Editing an antibody Fv against an actinomycete acyl carrier protein

Target, an acyl carrier protein from Actinomycetes: MTFDAVFTGVLRRRLPLLGAGEDLPSDRTLADLGLDSLNAVELLFELEDALGVALPDDALRAENFQSADSLWRTVEAARSGSAADGAADNEADREDAA

Starting antibody Fv, heavy and light variable domains: VH: DVQLQESGPSLVKPSQTLSLTCSVTGDSVSSQSWSWIRKFPGNRLEYMGFVSYSGGAFYNPSLKSRISITRDTSKNQYYLDLNSVTTEDTATYYCANGAYYYWGQGTLVTVSA VL: DIVLTQSPATLSVTPGNSVSLSCRASQSVSSALHWYQQKSHESPRLLIKYAKHLMSGIPSRFSGSGSGTDFTLSINSVETEDFGMYFCQQNYDFHWTFGGGTKLEIK

Folding the sequences together gives this model.
């Protein structure tokens, strides 16, 4: 699976345990690569900005951040899913990700 | 080097809103994420939340109904508002950057009638 | 919520001796466990991120180990400047928590 270059660049910056020059694995557990919940929240905000998408309030869930594959599917679902009416990022709903 | 300085009241009455300011020098408040952390009497630390470099905020779920963290890029400051305080909110409040390399010196806020 | 239990609560040591501080998580936090030092009248300082990655400027006598639920901060040959409080913190889940701390004091 080939990821969008913008997505890959943003995600790599949030994986402090991914080795320099190491390819971004598509199905490894991102937590093992150092994606903690701080980085996950900031990553979500960066992806919205970089990809021009509005992610739904429930995007801050651990299962969506399991792997690069699961995160990319979350981004793709937001582009085609029921998030069509939400342009503004709602900070209150994003607080409850768990 | 980045420096952070907390400012605000040292005494707040119960049921009021605690409002603190963090002034940032040596970096733009829009260049990274900025956090609030507090330390209770008895040395217990609690992470409160942060404002992202993009302007979005994230809050510790235990505070979600009462907390607001905002920023003002023109003043290079970010803010904590904690509503409906009780004596249990008495703590030393710290501002810090998202990577936690730079912390303010802390400001003690006492909630007392 | 993920509870972090630090032990011992107080550790008395003569400078020059080595110590280990324990942090145990109530469920796995993978590597998302960080160690802070706070000396009297100072702000907390991040010593180690992601269980074992020593922060720039922290003396090499500090090291961290562990993954999952059991974590250790080790200080080889404690120096007088090392006395103070040590906290572990997890941000694996979205409700971040700190341990209760270990006080390192002179024997």
């Amino acid at each position: 699976m080939t990821f969008d270059a913008v997505f890959t660049g943003v995600l790599r910056r949030r994986l402090p345990l991914l080795g320099a020059g190491e390819d971004l694995p598509s199905d490894r557990t991102l937590a093992d690569l150092g994606l903690d919940s701080l980085n996950a929240v900031e990553l979500l905000f960066e992806l919205e900005d970089a990809l021009g998408v509005a992610l739904p309030d429930d995007a801050l869930r651990a299962e969506n951040f399991q792997s690069a594959d699961s995160l990319w599917r979350t981004v793709e679902a937001a582009r085609s899913g029921s998030a069509a009416d939400g342009a503004a990022d709602n900070e209150a709903d994003r607080e409850d990700a768990a | 080097d980045v420096q952070l300085q907390e400012s605000g009241p040292s005494l707040v009455k119960p049921s009021q809103t605690l409002s603190l300011t963090c002034s940032v020098t040596g970096d733009s408040v829009s260049s990274q994420s900025w956090s609030w952390i507090r330390k209770f009497p008895g040395n217990r630390l609690e992470y409160m939340g942060f404002v992202s470099y993009s302007g979005g905020a994230f809050y510790n779920p235990s505070l979600k109904s009462r907390i607001s963290i905002t920023r003002d890029t023109s003043k290079n400051q970010y803010y904590l508002d904690l509503n409906s305080v009780t004596t249990e909110d008495t703590a030393t409040y710290y501002c810090a950057n998202g990577a936690y390399y730079y912390w303010g010196q802390g400001t003690l806020v006492t909630v007392s009638a | 919520d993920i509870v972090l239990t630090q032990s011992p609560a107080t550790l008395s040591v003569t400078p020059g001796n080595s110590v280990s501080l324990s942090c145990r998580a109530s469920q796995s936090v993978s590597s998302a466990l960080h160690w802070y030092q706070q000396k009297s009248h100072e702000s907390p300082r991040l010593l180690i991120k992601y269980a074992k990655h020593l922060m720039s400027g922290i003396p090499s006598r500090f090291s961290g180990s562990g993954s999952g639920t059991d974590f250790t901060l080790s200080i080889n040959s404690v120096e007088t400047e090392d006395f103070g409080m040590y906290f572990c913190q997890q941000n694996y889940d979205f409700h971040w928590t700190f341990g209760g701390g270990t006080k390192l004091e002179i024997k």

Residues are numbered sequentially along each chain, not by an antibody numbering scheme. Nothing was tested at the bench: all structures and all effects on binding were predicted by a model.

The site centered on a helical stretch of the target running from Ser37 to Asp49, where hydrophobic Leu38, Val41 and Phe45 lay among acidic residues. In the starting design, the heavy chain met the target's Val41, Glu42, Phe45 and Glu46. The light chain covered the start of that stretch and reached the target's Asp32, Gly34, Asp36 and Leu60. Each design below carried one edit and was compared with the baseline, the best design up to that point.

The light-chain edit p.His53Lys, in CDR-L2, left predicted affinity about the same. Histidine had made no lasting contact with the target, and lysine only grazed the target's Pro16. A positive charge might seem a natural match for an acidic protein, but this one found no acidic partner. The baseline kept His53.

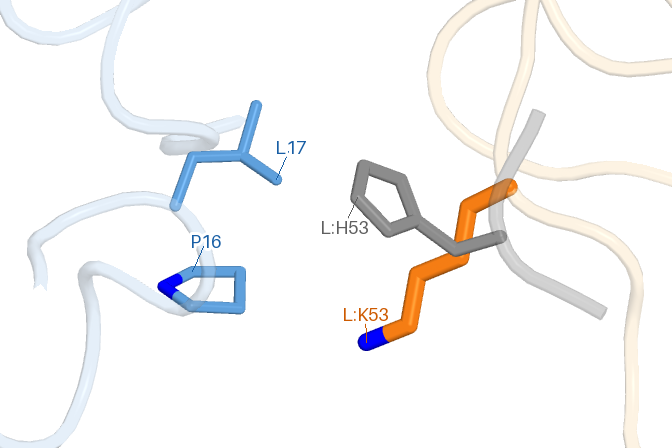
Light-chain p.His53Lys is shown near the target's Pro16 and Leu17, with the old side chain in gray, the new one in orange and target residues in blue. In every panel, a dashed line is a polar contact in that particular model; the text follows the consensus of the predictions, so the two can differ.

With light-chain p.His34Ser, in CDR-L1, predicted affinity was essentially unchanged. Histidine had brushed the target's Asp36, whereas the shorter serine made no steady contact, and light-chain Tyr50 also stopped packing against Asp36. These contacts apparently contributed little in this setting. The edit was not kept.

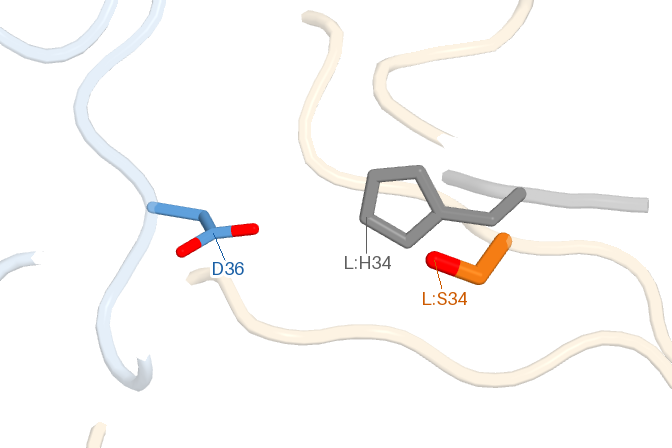
Light-chain p.His34Ser is shown with the target's Asp36.

Light-chain p.Phe94Leu, in CDR-L3, increased predicted affinity. Phenylalanine had rested against the target's Ser37, Ala40, Val41 and Leu60, and leucine retained only Ser37 and Leu60. The pose shifted, however, and heavy-chain Ser54 came to lie against the target's Phe45. A smaller, more flexible hydrophobic side chain may have let the whole Fv settle more favorably, so contacts lost at one position need not mean a poorer interface. This design became the baseline.

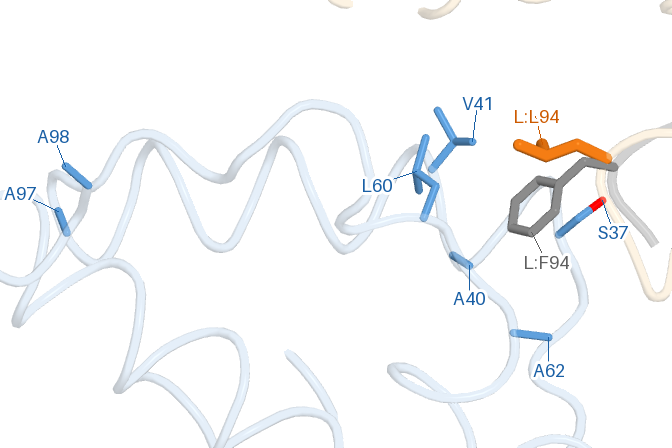
Light-chain p.Phe94Leu is shown with the target's Ser37, Ala40, Val41, Leu60, Ala62, Ala97 and Ala98.

At the same position, light-chain p.Leu94Tyr decreased predicted affinity sharply. Leucine had nestled against the target's Ser37 and Leu60, but with tyrosine the model could not place the antibody reliably, so no new contacts could be read. Bringing back a rigid ring, now with a hydroxyl, plausibly disturbed the fit that leucine had allowed. Leu94 stayed.

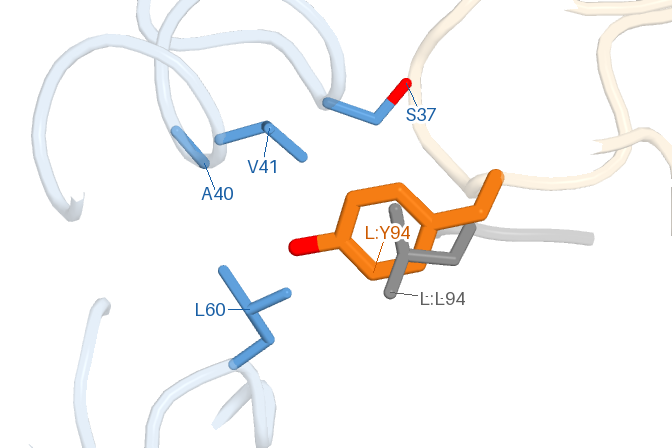
Light-chain p.Leu94Tyr is shown with the target's Ser37, Ala40, Val41 and Leu60.

Light-chain p.Asn91Ser, also in CDR-L3, brought a large decrease in predicted affinity. Asparagine had packed against and hydrogen-bonded to the target's Asp36, while its backbone bonded to both the backbone and the side chain of the target's Ser37. The serine design had no dependable pose. Serine is polar too, but it may have been too short to reach Asp36 and hold this part of the loop in register. The baseline retained Asn91.

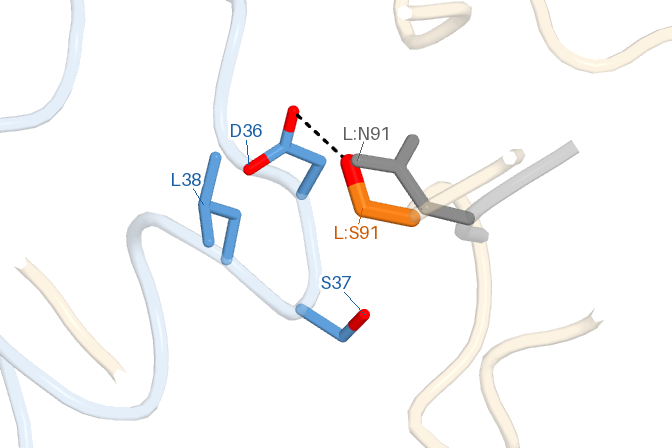
Light-chain p.Asn91Ser is shown with the target's Asp36, Ser37 and Leu38.

Predicted affinity decreased steeply with light-chain p.Leu94His. In place of leucine's packing against the target's Ser37 and Leu60, the model offered no trustworthy arrangement. Histidine is smaller than phenylalanine or tyrosine, so bulk alone seemed an incomplete explanation. Its flat, polar ring probably suited this partly hydrophobic spot less well than an aliphatic side chain. The edit was dropped.

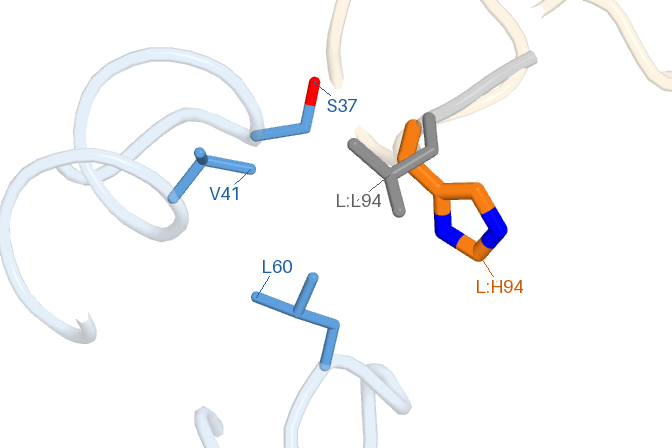
Light-chain p.Leu94His, laid onto the earlier design's pose, is shown with the target's Ser37, Val41 and Leu60.

In CDR-H3, heavy-chain p.Gly98His decreased predicted affinity by a wide margin. Glycine had only just reached the target's Leu38, and with histidine the binding geometry became uncertain. A residue with little contact can look like an opportunity, but glycine may be there because space is tight or because the loop needs its unusual backbone freedom. Gly98 remained.

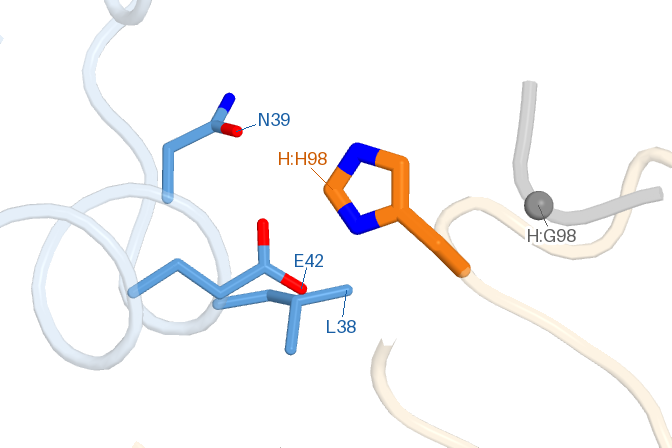
Heavy-chain p.Gly98His is shown with the target's Leu38, Asn39 and Glu42.

Heavy-chain p.Gly98Asn produced a large decrease in predicted affinity. Glycine's light touch on the target's Leu38 again gave way to a complex that could not be modelled with confidence. Since asparagine is smaller than histidine and has no ring, the result suggested that even a modest side chain was unwelcome. The baseline did not change.

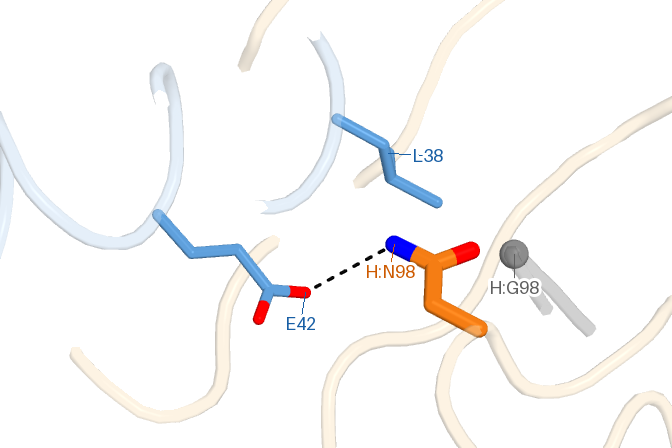
Heavy-chain p.Gly98Asn is shown with the target's Leu38 and Glu42.

With heavy-chain p.Ser54Lys, in CDR-H2, predicted affinity increased. Serine had lain against the target's Phe45. Lysine preserved that contact and added a salt bridge to the target's Asp49. Its hydrocarbon stem can rest on an aromatic ring while its charged tip reaches a carboxylate, which probably explained the gain. Unlike the lysine tried at light-chain position 53, this one had a specific partner. It joined light-chain Leu94 in the new baseline.

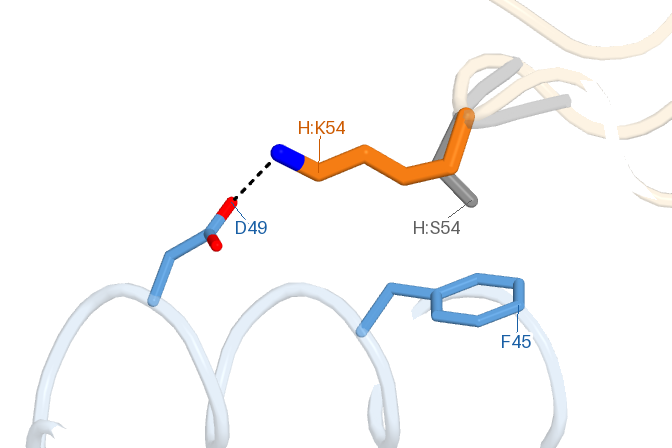
Heavy-chain p.Ser54Lys is shown with the target's Phe45 and Asp49.

On that baseline, heavy-chain p.Gly98Asp decreased predicted affinity. Where glycine had skimmed the target's Leu38, aspartate packed against it, but also brought a negative charge close to the target's Glu42. Repulsion likely contributed, although it could not account for the earlier losses with histidine and asparagine. A general preference for glycine fitted all of these results. The edit was set aside.

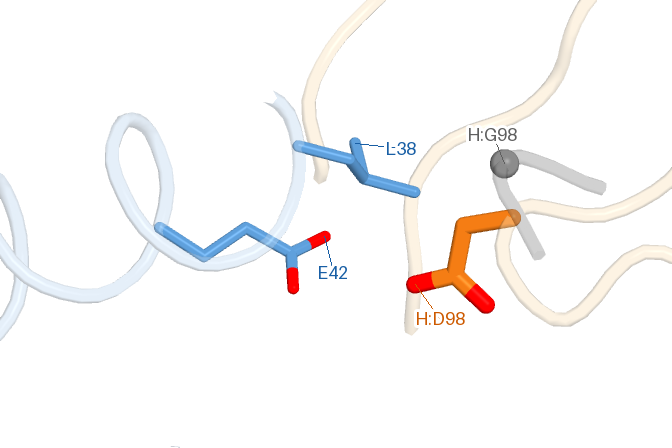
Heavy-chain p.Gly98Asp is shown with the target's Leu38 and Glu42.

Light-chain p.Leu94Tyr, now combined with heavy-chain Lys54, decreased predicted affinity, though less severely than before. In this baseline leucine packed only against the target's Ser37. Tyrosine extended the packing to Val41 and Leu60 and hydrogen-bonded to the Leu60 backbone, while light-chain Ser31 gained a hydrogen bond to the target's Asp32. Elsewhere, heavy-chain Ser52 lost its contact with the target's Phe45, and light-chain Tyr50 lost a hydrogen bond to the target's Asn39. The ring seemed to win local contacts at the expense of the wider fit, and Leu94 was retained.

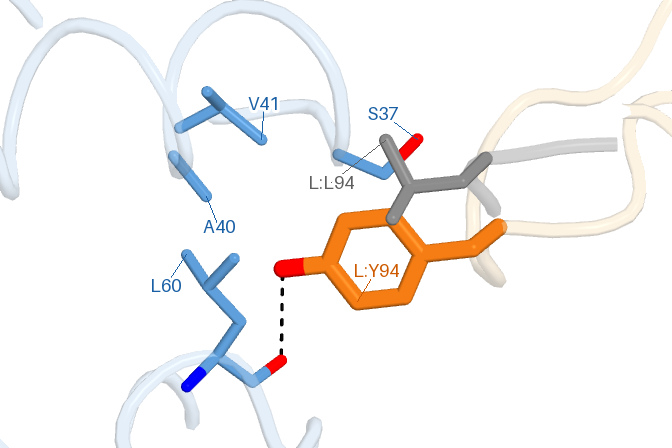
Light-chain p.Leu94Tyr is shown with the target's Ser37, Ala40, Val41 and Leu60.

A decrease in predicted affinity followed heavy-chain p.Phe58Glu, in CDR-H2. Phenylalanine had sat against the target's Val41, whereas glutamate made only glancing contact with Val41 and Leu60. The likely cost was the exchange of hydrophobic packing for a carboxylate, which prefers water or a polar partner to such nonpolar neighbors. Phe58 stayed in the baseline.

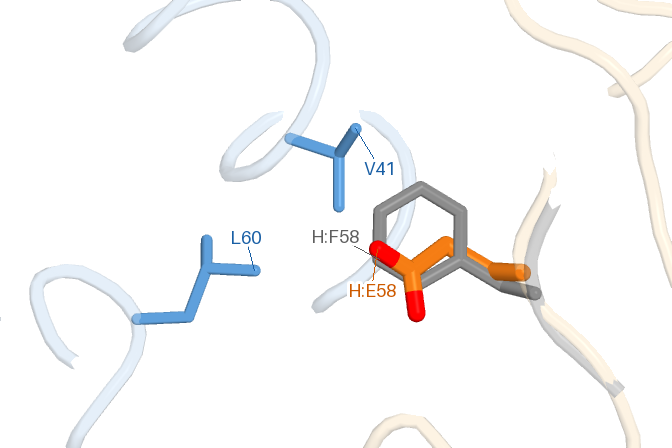
Heavy-chain p.Phe58Glu is shown with the target's Val41 and Leu60.

Light-chain p.Ser30Leu, in CDR-L1, decreased predicted affinity. Serine had packed against the target's Ala31 and hydrogen-bonded to the Ala31 backbone and to Asp32. Leucine kept the packing but had no hydroxyl with which to make those bonds, and its extra hydrophobic surface apparently did not compensate. The edit was not carried forward.

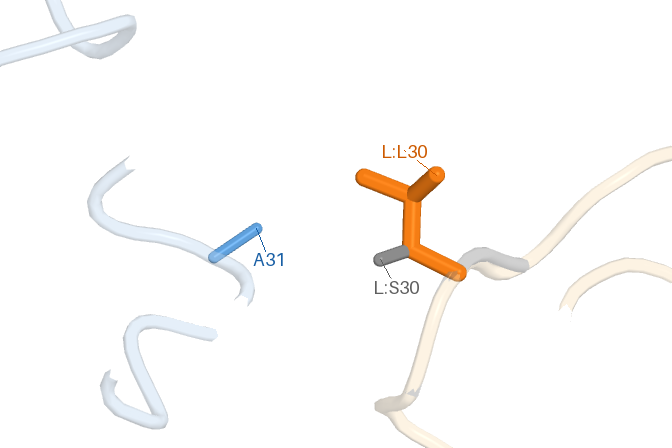
Light-chain p.Ser30Leu is shown with the target's Ala31, the old binder having been laid onto the new pose.

For light-chain p.Asp93Arg, in CDR-L3, predicted affinity decreased. The backbone of Asp93 had hydrogen-bonded to the target's Ser37. Arginine lost that bond, made only faint contact with Ser37 and formed no salt bridge. Because the lost bond came from the backbone, the new side chain may have acted indirectly, by altering how the loop sat. The baseline kept Asp93.

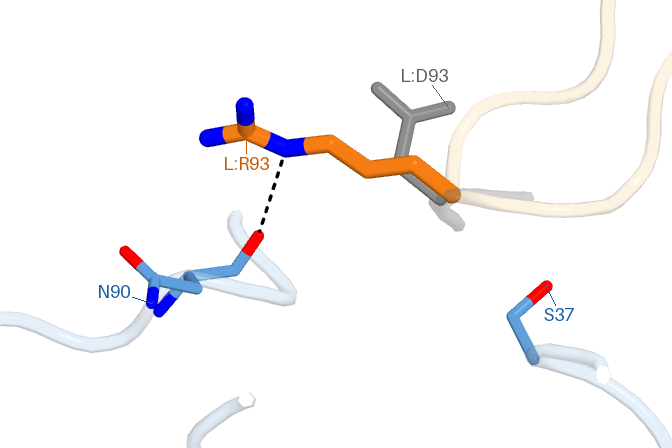
Light-chain p.Asp93Arg is shown with the target's Ser37 and Asn90, the old binder having been laid onto the new pose.

Heavy-chain p.Gly98Phe decreased predicted affinity greatly. Glycine's marginal contact with the target's Leu38 might have invited a hydrophobic partner, yet no credible pose emerged with phenylalanine. Polar, charged and hydrophobic replacements had now all fared worse than glycine, pointing to a limit on space or backbone shape more than to side-chain chemistry. Gly98 was kept.

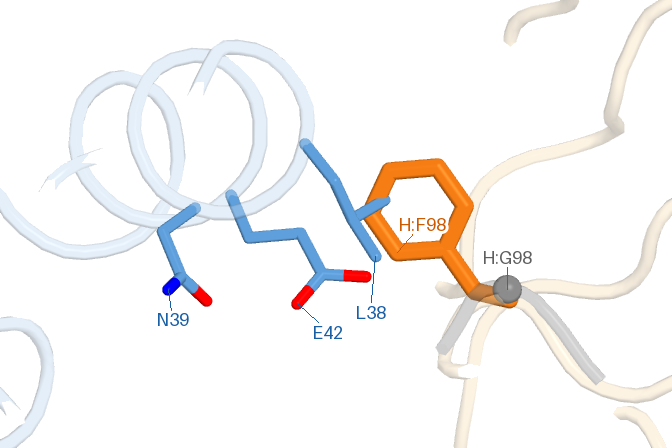
Heavy-chain p.Gly98Phe, laid onto the earlier design's pose, is shown with the target's Leu38, Asn39 and Glu42.

Light-chain p.Ala32Ile, in CDR-L1, increased predicted affinity. Alanine had scarcely reached the target's Asp36, while isoleucine packed against it. Even an acidic residue offers backbone and carbon atoms to lean on, and the larger, branched side chain probably filled a gap beside them. This design became the baseline.

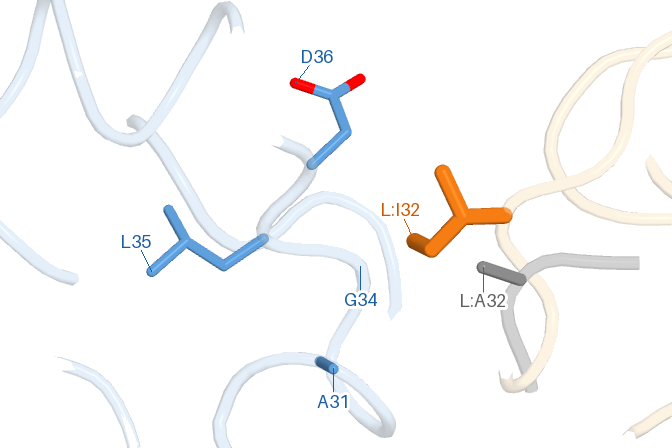
Light-chain p.Ala32Ile is shown with the target's Ala31, Gly34, Leu35 and Asp36.

The best design overall combined light-chain p.Phe94Leu, heavy-chain p.Ser54Lys and light-chain p.Ala32Ile. Its predicted affinity showed a large increase over the starting design, and its interface was modelled with moderate confidence.

Final antibody Fv: VH: DVQLQESGPSLVKPSQTLSLTCSVTGDSVSSQSWSWIRKFPGNRLEYMGFVSYKGGAFYNPSLKSRISITRDTSKNQYYLDLNSVTTEDTATYYCANGAYYYWGQGTLVTVSA VL: DIVLTQSPATLSVTPGNSVSLSCRASQSVSSILHWYQQKSHESPRLLIKYAKHLMSGIPSRFSGSGSGTDFTLSINSVETEDFGMYFCQQNYDLHWTFGGGTKLEIK

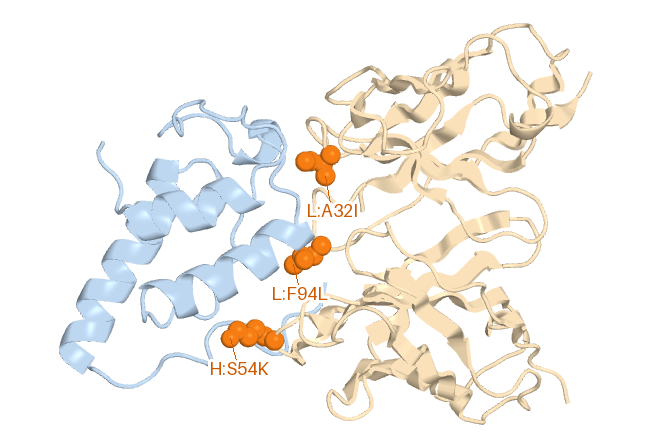
The whole final complex is shown with the target in pale blue, the binder in pale orange and the side chains that differ from the start as orange spheres.

Around the target's Asp36 and Ser37, the predictions favored precise hydrogen bonding backed by snug packing: asparagine at light-chain position 91, aspartate at 93, isoleucine at 32 and leucine at 94. Light-chain Tyr50 and Trp96 also hydrogen-bonded in this region, though neither was varied. Beside the target's Ala31 and Asp32, a small hydrogen-bonding serine was preferred at light-chain position 30.

Along the helix, the predictions favored phenylalanine at heavy-chain position 58 against the target's Val41, and lysine at heavy-chain position 54 spanning the target's Phe45 and Asp49. Heavy-chain Ser33, Phe50 and Tyr53 completed the contacts from Leu38 to Glu46 but were likewise untested. The predictions argued against replacing heavy-chain Gly98, putting a ring at light-chain position 94, shortening light-chain Asn91, or placing an acid beside the target's Val41 or Glu42. On this acidic target, added positive charge improved predicted affinity only where it reached a particular carboxylate.